# Editing a nanobody against an SRPBCC family protein

The surface this nanobody covers, on an SRPBCC family protein from an unclassified Nitrosopumilus, takes in one face of a helix, neighboring strands and an acidic loop.

Target sequence: MTARAPPDRVWSIISNIAGLPAWAAGAKKTTYLSKKRRGVGAARLITFEDGSRVEEHVTSWKAGESYTYVATSGLPVRAYVATISIRGARRGTEITWQSFICADMKEKEFAGFLAFMGSFYDSSLGNLKGLLERPRCK

Starting nanobody: QVQLVESGGGLVQAGGSLRLSCAASGSIKFIYLMGWYRQAPGKQRELVAAINILGDTDYADSVKGRFTLSRDNAKNTVYLQMNSLKPEDTAVYYCNVKTFSSYWGQGTQVTVSS

Here is the predicted structure of the unmutated complex.
């Protein structure tokens, strides 16, 4: 996805790992589980509007470029490793949100979970693009 | 806050039919799986039927050809049509809805008399 905003502005929003309620679909509250607020070892608890809770820990951090995190609880998976990254593009900033997922699910249940995660990423990045491109007029 | 409203259970003679309904409401953005589990006395809870966000269905072998799961995405509702019921189908049937978390109905009794 490409947002019409400079990379520094995009990074300032996504690097605030507790700022998810401003743009992540269905996120109600995000709090730190760690003293660190950025970089490797920073951790967050996400509470969604439906009451779901997900714990995530940052495992890699490239300031101005990307961070990678793992889910440690709250997802029905053996492993969830995700990266959100940005790079400059001719028309603004390209934003990519990707994950590696391993789960003890039957094939059709897993396909549904992957589609669900894809829909969550697409909706969340759409909200982020709206936040970056169209400041509200009064 | 997810609320599940189940209906359609009861007592039926062998060979009969019942239709279970489960509507999910509340603060729900995405549902990746909806379906039904059942638990007979002294047994473990088992999957009966589930449908994912793509429309794929999965059925327990013991109910294939007899039970049909369908959904209404606009209403976040899943229906289980149970035909050719057997005494072995007697159990409490639980609606299950999965988002990032898993939500369960309170259960509805289905009793199939011989």
């Amino acid at each position: 996805m490409t947002a019409r905003a400079p990379p520094d502005r995009v990074w300032s929003i996504i690097s605030n790992i507790a700022g998810l309620p401003a743009w992540a679909a269905g996120a109600k509250k995000t709090t730190y589980l760690s003293k660190k607020r950025r970089g490797v070892g920073a951790a967050r608890l996400i509470t969604f509007e439906d009451g779901s809770r997900v714990e995530e820990h940052v495992t890699s951090w490239k300031a101005g470029e990307s961070y990678t995190y793992v889910a440690t609880s709250g997802l029905p998976v053996r492993a969830y490793v995700a990266t959100i990254s940005i790079r400059g593009a001719r028309r603004g900033t390209e934003i990519t949100w990707q994950s590696f997922i391993c789960a003890d699910m039957k094939e059709k249940e897993f396909a549904g979970f992957l589609a669900f995660m894809g829909s969550f990423y697409d909706s969340s990045l759409g909200n982020l693009k709206g936040l970056l491109e169209r400041p509200r007029c009064k | 806050q997810v609320q599940l409203v189940e209906s359609g259970g009861g007592l039926v003679q062998a060979g009969g039919s019942l239709r279970l309904s489960c509507a999910a409401s509340g603060s729900i953005k995405f549902i990746y799986l909806m379906g039904w589990y059942r638990q007979a006395p002294g047994k473990q809870r088992e999957l009966v039927a589930a449908i994912n966000i793509l429309g794929d269905t999965d059925y327990a072998d013991s109910v294939k050809g007899r039970f049909t799961l369908s959904r209404d995405n606009a209403k976040n509702t899943v229906y289980l049509q149970m035909n050719s019921l057997k005494p072995e189908d007697t159990a409490v049937y639980y609606c299950n809805v999965k988002t990032f978390s898993s939500y369960w109905g309170q259960g509805t009794q289905v009793t199939v008399s011989s």

All structures and binding outcomes here are computed predictions, not measurements. Numbering is sequential along each chain rather than by an antibody scheme, and every edit is in the binder.

## 1. Tyr32→Phe and Phe100→Leu

Tyr32 in CDR1 lies against the target's Pro76, Met105 and helix, while Phe100 in CDR3 packs among target Phe48, Leu75, Phe116, Met117 and Phe120. The variant is likely a poorer binder than the starting design, which is kept. Phe32 loses Pro76, and Leu100 touches target Ser52 but misses Met117 and Phe120. Leucine may underfill this hydrophobic pocket, though the pair cannot settle the cause.

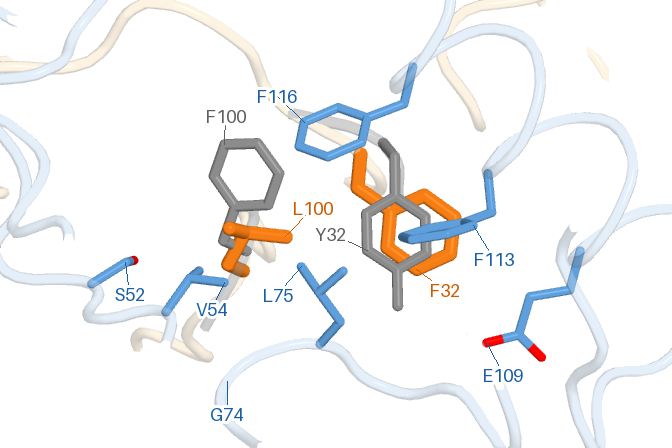
Phe100→Leu and Tyr32→Phe near target Leu75, Phe113 and Phe116, with old side chains gray, new ones orange and target residues blue. Throughout, dashed lines are the polar contacts of just the one model drawn; the discussion ignores those that don't recur across predictions.

## 2. Ile53→Phe and Asp56→Glu

In CDR2, Ile53 touches target Gly112 and Asp56 touches target Lys108. Introduce both edits and the prediction is improved binding, making this the best design so far. Phe53 extends along the target helix to Ala115, Phe116 and Ser119, while Glu56 only grazes Lys108 and Ala111. Broader helix coverage could help, but neither edit is tested alone.

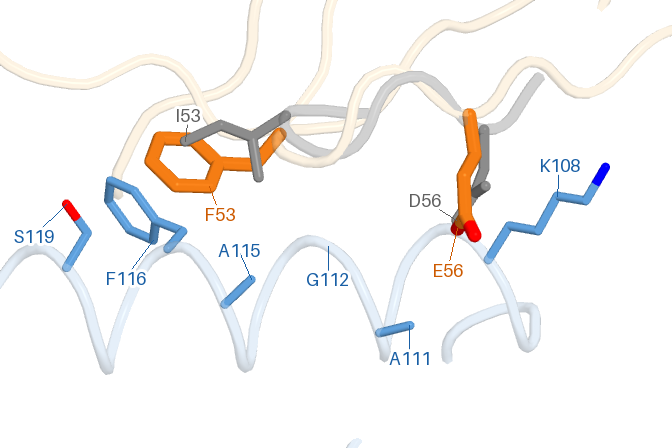
Ile53→Phe and Asp56→Glu beside target Lys108, Gly112, Ala115 and Phe116.

## 3. Tyr32→Arg and Tyr103→Asn

Tyr32 packs against target Met105, Phe113 and Phe116 and hydrogen-bonds to Glu109. Tyr103 in CDR3 hydrogen-bonds to the backbone of target Asp50. Modeled together, the edits appear to impair binding severely and are dropped. No reliable pose emerges, so new contacts cannot be read. A charge among hydrophobic residues and a shorter reach toward Asp50 are both plausible costs.

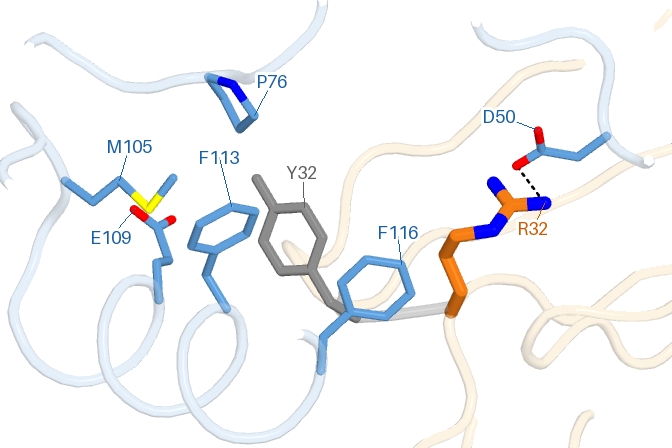
Tyr32→Arg with target Met105, Glu109, Phe113 and Phe116.

## 4. Ile31→Leu and Phe100→Arg

Ile31 in CDR1 has no consistent target contact, whereas Phe100 occupies the hydrophobic pocket. Predicted binding moves sharply downward from the best design so far, and both edits are discarded. Again the binder has no dependable placement. The likelier culprit is arginine, whose charge is costly to bury.

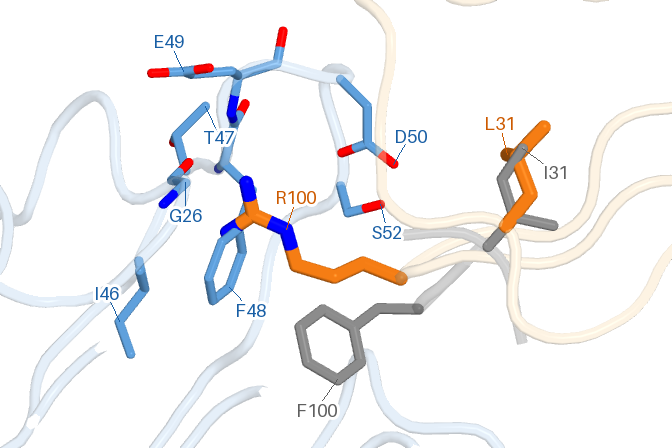
Phe100→Arg and Ile31→Leu, laid onto the earlier design's pose, with target Phe48, Glu49 and Asp50.

## 5. Lys29→Arg and Leu33→Asn

In CDR1, Lys29 touches target Gly26 and Glu49, and Leu33 touches target Glu109. There is reason to expect stronger binding from this pair, and both edits carry forward. Arg29 forms a salt bridge with Glu49 and reaches Ala25, while Asn33 stays against Glu109. The charge pairing may contribute, as may a polar neighbor for Glu109.

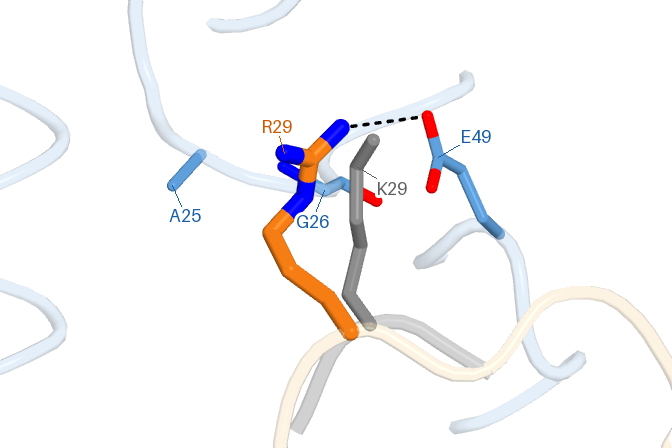
Lys29→Arg beside target Ala25, Gly26 and Glu49.

## 6. Tyr32→Phe

This edit removes only the hydroxyl from a ring resting on target Pro76, Met105 and the helix. The variant is likely on par with the best design so far, so Tyr32 stays. Phe32 keeps the same packing partners, suggesting that the ring matters more than the hydroxyl. That points toward Phe100→Leu as the liability in variant 1, although the background differs.

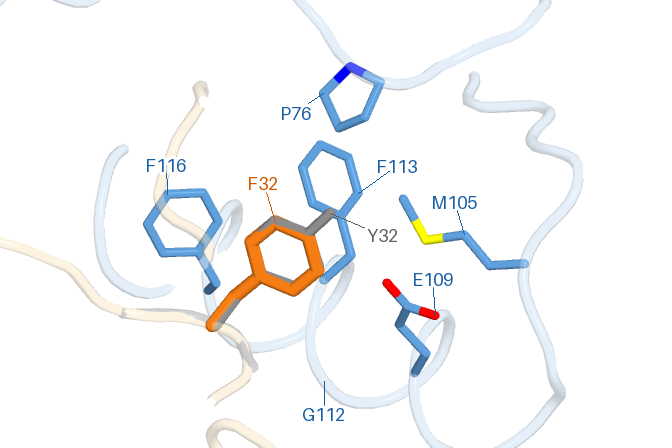
Tyr32→Phe among target Pro76, Met105, Phe113 and Phe116.

## 7. Thr57→Glu and Ser101→Phe

Thr57 in CDR2 hydrogen-bonds through its backbone to target Lys108. Ser101 in CDR3 bonds to target Ser52 through both backbone and side chain. Introduce these edits and predicted binding declines, so neither is kept. Glu57 preserves the backbone bond, but Phe101 merely packs against Ser52. Losing those hydrogen bonds is the more apparent cost.

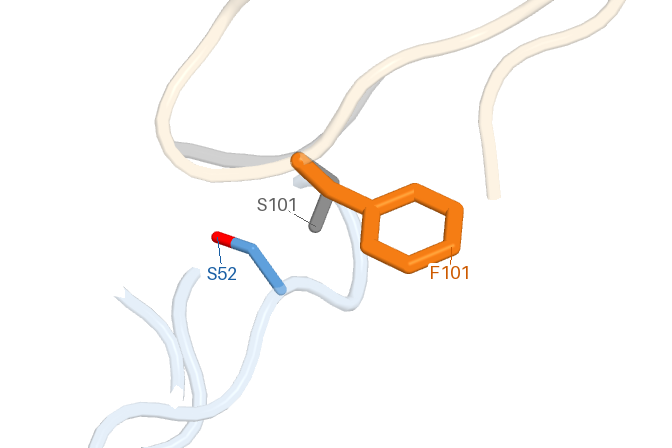
Ser101→Phe beside target Ser52.

## 8. Asn33→Lys and Leu54→Val

Asn33 touches target Glu109, and Leu54 in CDR2 covers target Ala111 and Ala115. In the model, the pair appears to weaken binding greatly and is set aside. Lys33 gains a salt bridge with Glu109, but the binder's Val54 only brushes Gly112 and Ala115, and Tyr32 loses Pro76 and Met105. The new charge pair seemingly cannot offset the lost packing, and may itself disturb it.

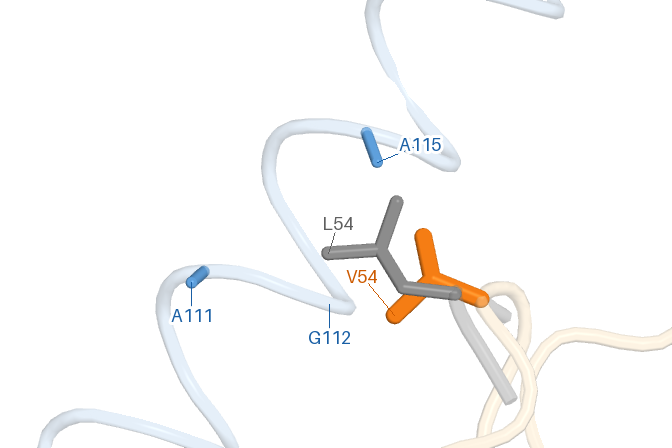
Leu54→Val near target Ala111, Gly112 and Ala115.

## 9. Phe53→Ile and Thr57→Ile

Phe53 spans the target helix from Gly112 to Ser119, and Thr57 makes its backbone bond to target Lys108. Per the model, binding moves neither up nor down, and the best design so far stands. Ile53 touches only Gly112 and Ala115, while Ile57 retains the bond. Unless the edits offset each other, the ring at 53 is dispensable, which cautions against crediting it for variant 2.

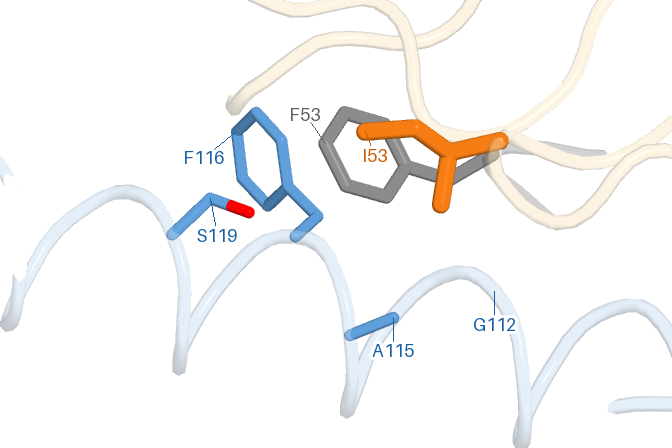
Phe53→Ile against target Gly112, Ala115, Phe116 and Ser119.

## 10. Asn52→Ser and Lys98→Leu

Asn52 in CDR2 hydrogen-bonds to the backbone of target Lys108, and Lys98 in CDR3 forms a salt bridge with target Glu109. Binding is expected to be much weaker, so both original residues remain. The replacements hardly reach these partners, and binder Tyr32 and Asn33 also lose their packing on Glu109. Removing both polar anchors probably loosens the hold on this end of the helix.

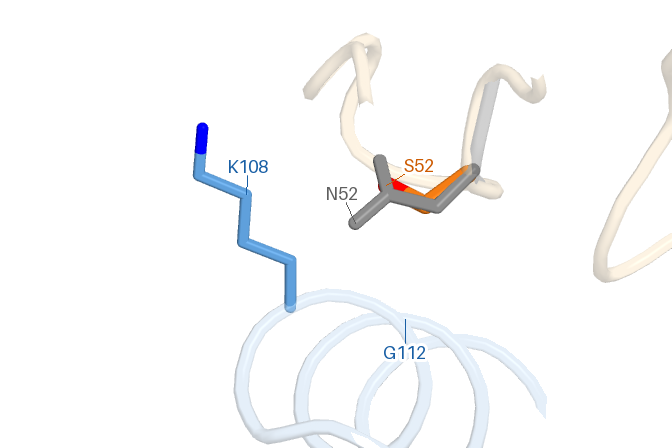
Asn52→Ser in the binder, near target Lys108 and Gly112.

## 11. Phe30→Leu

Phe30 in CDR1 rests on target Phe116 and Ser119. With leucine here, the variant is likely a better binder and becomes the best design so far. Leu30 keeps Phe116 and picks up target Phe48, while binder Ser27 gains a hydrogen bond to the backbone of target Glu49. The smaller side chain may let CDR1 settle against the acidic loop, although Arg29 gives up target Ala25 and Gly26.

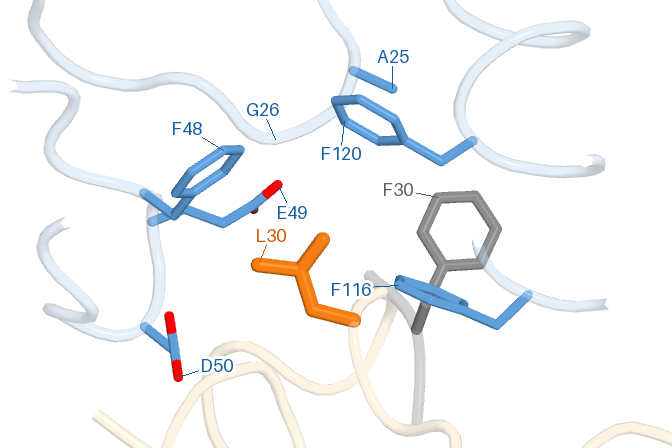
Phe30→Leu with target Phe48, Glu49, Asp50 and Phe116.

## 12. Ser27→Gln and Arg29→Tyr

Both CDR1 residues hold target Glu49, Ser27 through its hydrogen bond and Arg29 through its salt bridge. Make these edits and the model gives a decline in binding, so they go no further. Gln27 forms a backbone bond with target Asp50, and Tyr29 packs on target Ala25 and Gly26 and bonds to Ser123. These contacts apparently fail to replace the lost polar links to Glu49.

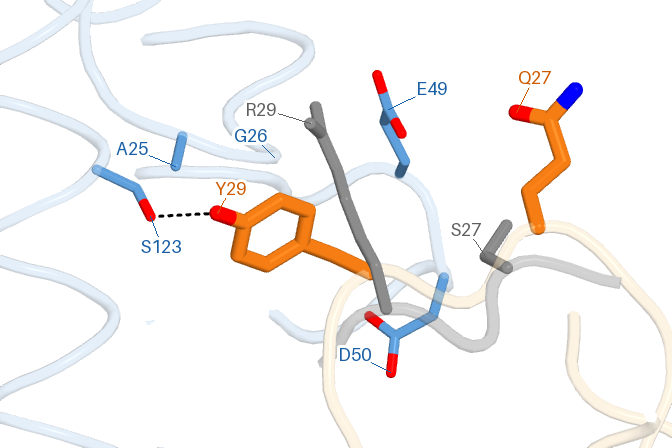
Arg29→Tyr and Ser27→Gln near target Gly26, Glu49, Asp50 and Ser123.

## 13. Tyr32→Lys

Tyr32 now packs on target Met105, Phe113 and Phe116 and hydrogen-bonds to Glu109. The modeled edit appears to impair binding drastically and is not retained. No trustworthy pose results. With phenylalanine tolerated and the arginine variant also faring badly, this site seems to need a ring's hydrophobic surface more than a partner for Glu109.

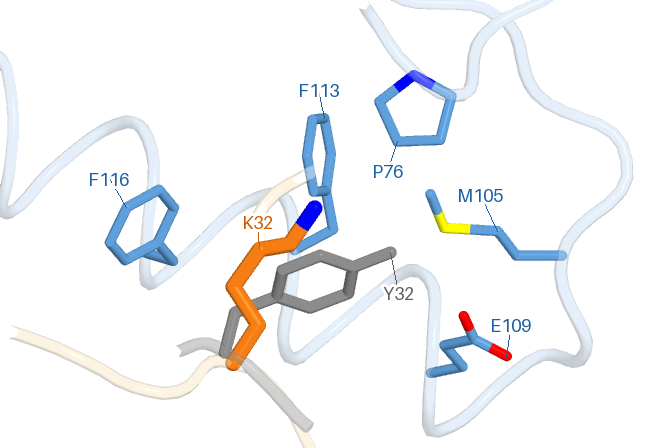
Tyr32→Lys, laid onto the earlier design's pose, with target Met105, Glu109, Phe113 and Phe116.

## 14. Phe100→Tyr and Tyr103→Leu

Phe100 sits among target Phe48, Leu75, Phe113, Phe116 and Met117, while Tyr103 hydrogen-bonds to target Asp50. Predicted binding drops far below the best design so far, which is unchanged. Tyr100 loses Phe113 and Met117, Leu103 makes no lasting contact, and binder Gln1 and Ser27 release the acidic loop. A hydroxyl may suit the pocket poorly, but the lost hold on Asp50 could matter as much.

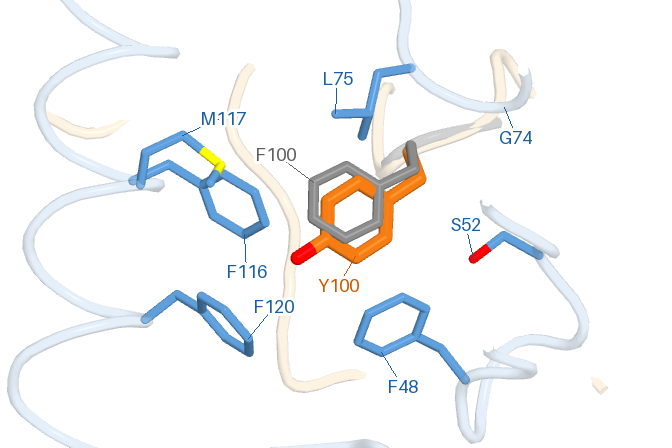
Phe100→Tyr among target Phe48, Leu75, Phe116 and Met117.

## 15. Thr99→His and Tyr103→Lys

Thr99 in CDR3 hydrogen-bonds to target Asp50 and Ser52, and Tyr103 also holds Asp50. There is reason to expect far weaker binding, and neither edit is adopted. His99 keeps a bond to Asp50 and touches target Phe116 but loses Ser52. Lys103 scarcely meets Asp50, and binder Gln1 and Ser27 again lose their bonds to the loop. Opposite charge alone seems a poor substitute for well-placed hydrogen bonds.

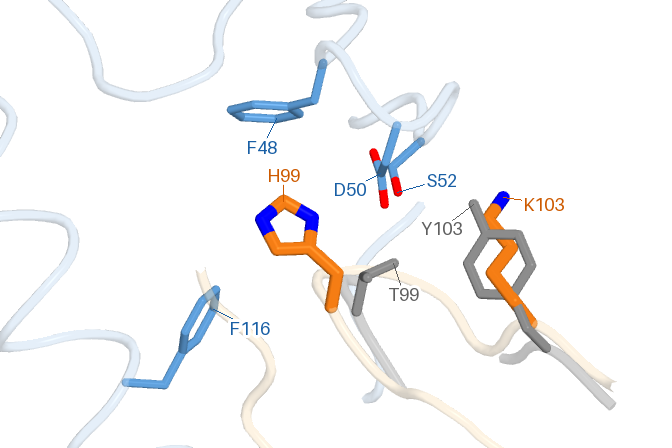
Thr99→His and Tyr103→Lys near target Asp50, Ser52 and Phe116.

## The resulting design

The overall best is variant 11, carrying Lys29→Arg, Phe30→Leu, Leu33→Asn, Ile53→Phe and Asp56→Glu. It is predicted to bind far better than the start, with a confidently modeled interface.

Final nanobody: QVQLVESGGGLVQAGGSLRLSCAASGSIRLIYNMGWYRQAPGKQRELVAAINFLGETDYADSVKGRFTLSRDNAKNTVYLQMNSLKPEDTAVYYCNVKTFSSYWGQGTQVTVSS

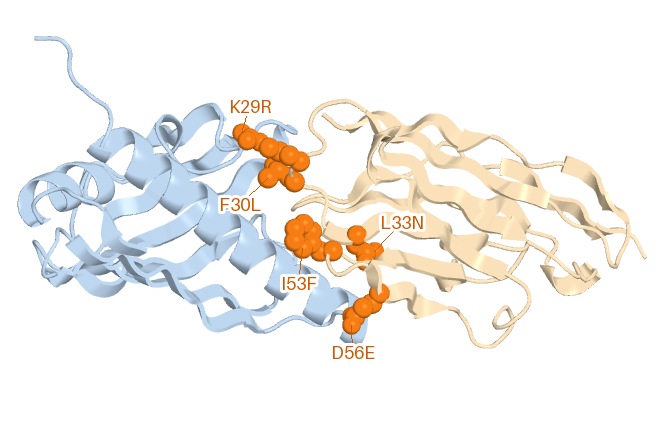
The final complex, with the target pale blue, the binder pale orange and side chains that differ from the start as orange spheres.

## What this target wants

The predictions favor a hydrophobic center around target Phe48, Phe113 and Phe116, met by an aromatic ring at binder position 32, phenylalanine at 100 and leucine rather than phenylalanine at 30. Along the helix, they favor keeping Leu54, while position 53 appears to accept phenylalanine or isoleucine.

Around that center, they favor precisely placed polar groups: binder Ser27 and Arg29 for target Glu49, Thr99, Ser101 and Tyr103 for target Asp50 and Ser52, Asn52 for the backbone of target Lys108, and Lys98 for target Glu109. Most of this evidence comes from paired edits, so individual contributions remain uncertain.

The models argue against positive charge at binder position 32 and probably 100, and against trading established packing or hydrogen bonds for a possible salt bridge.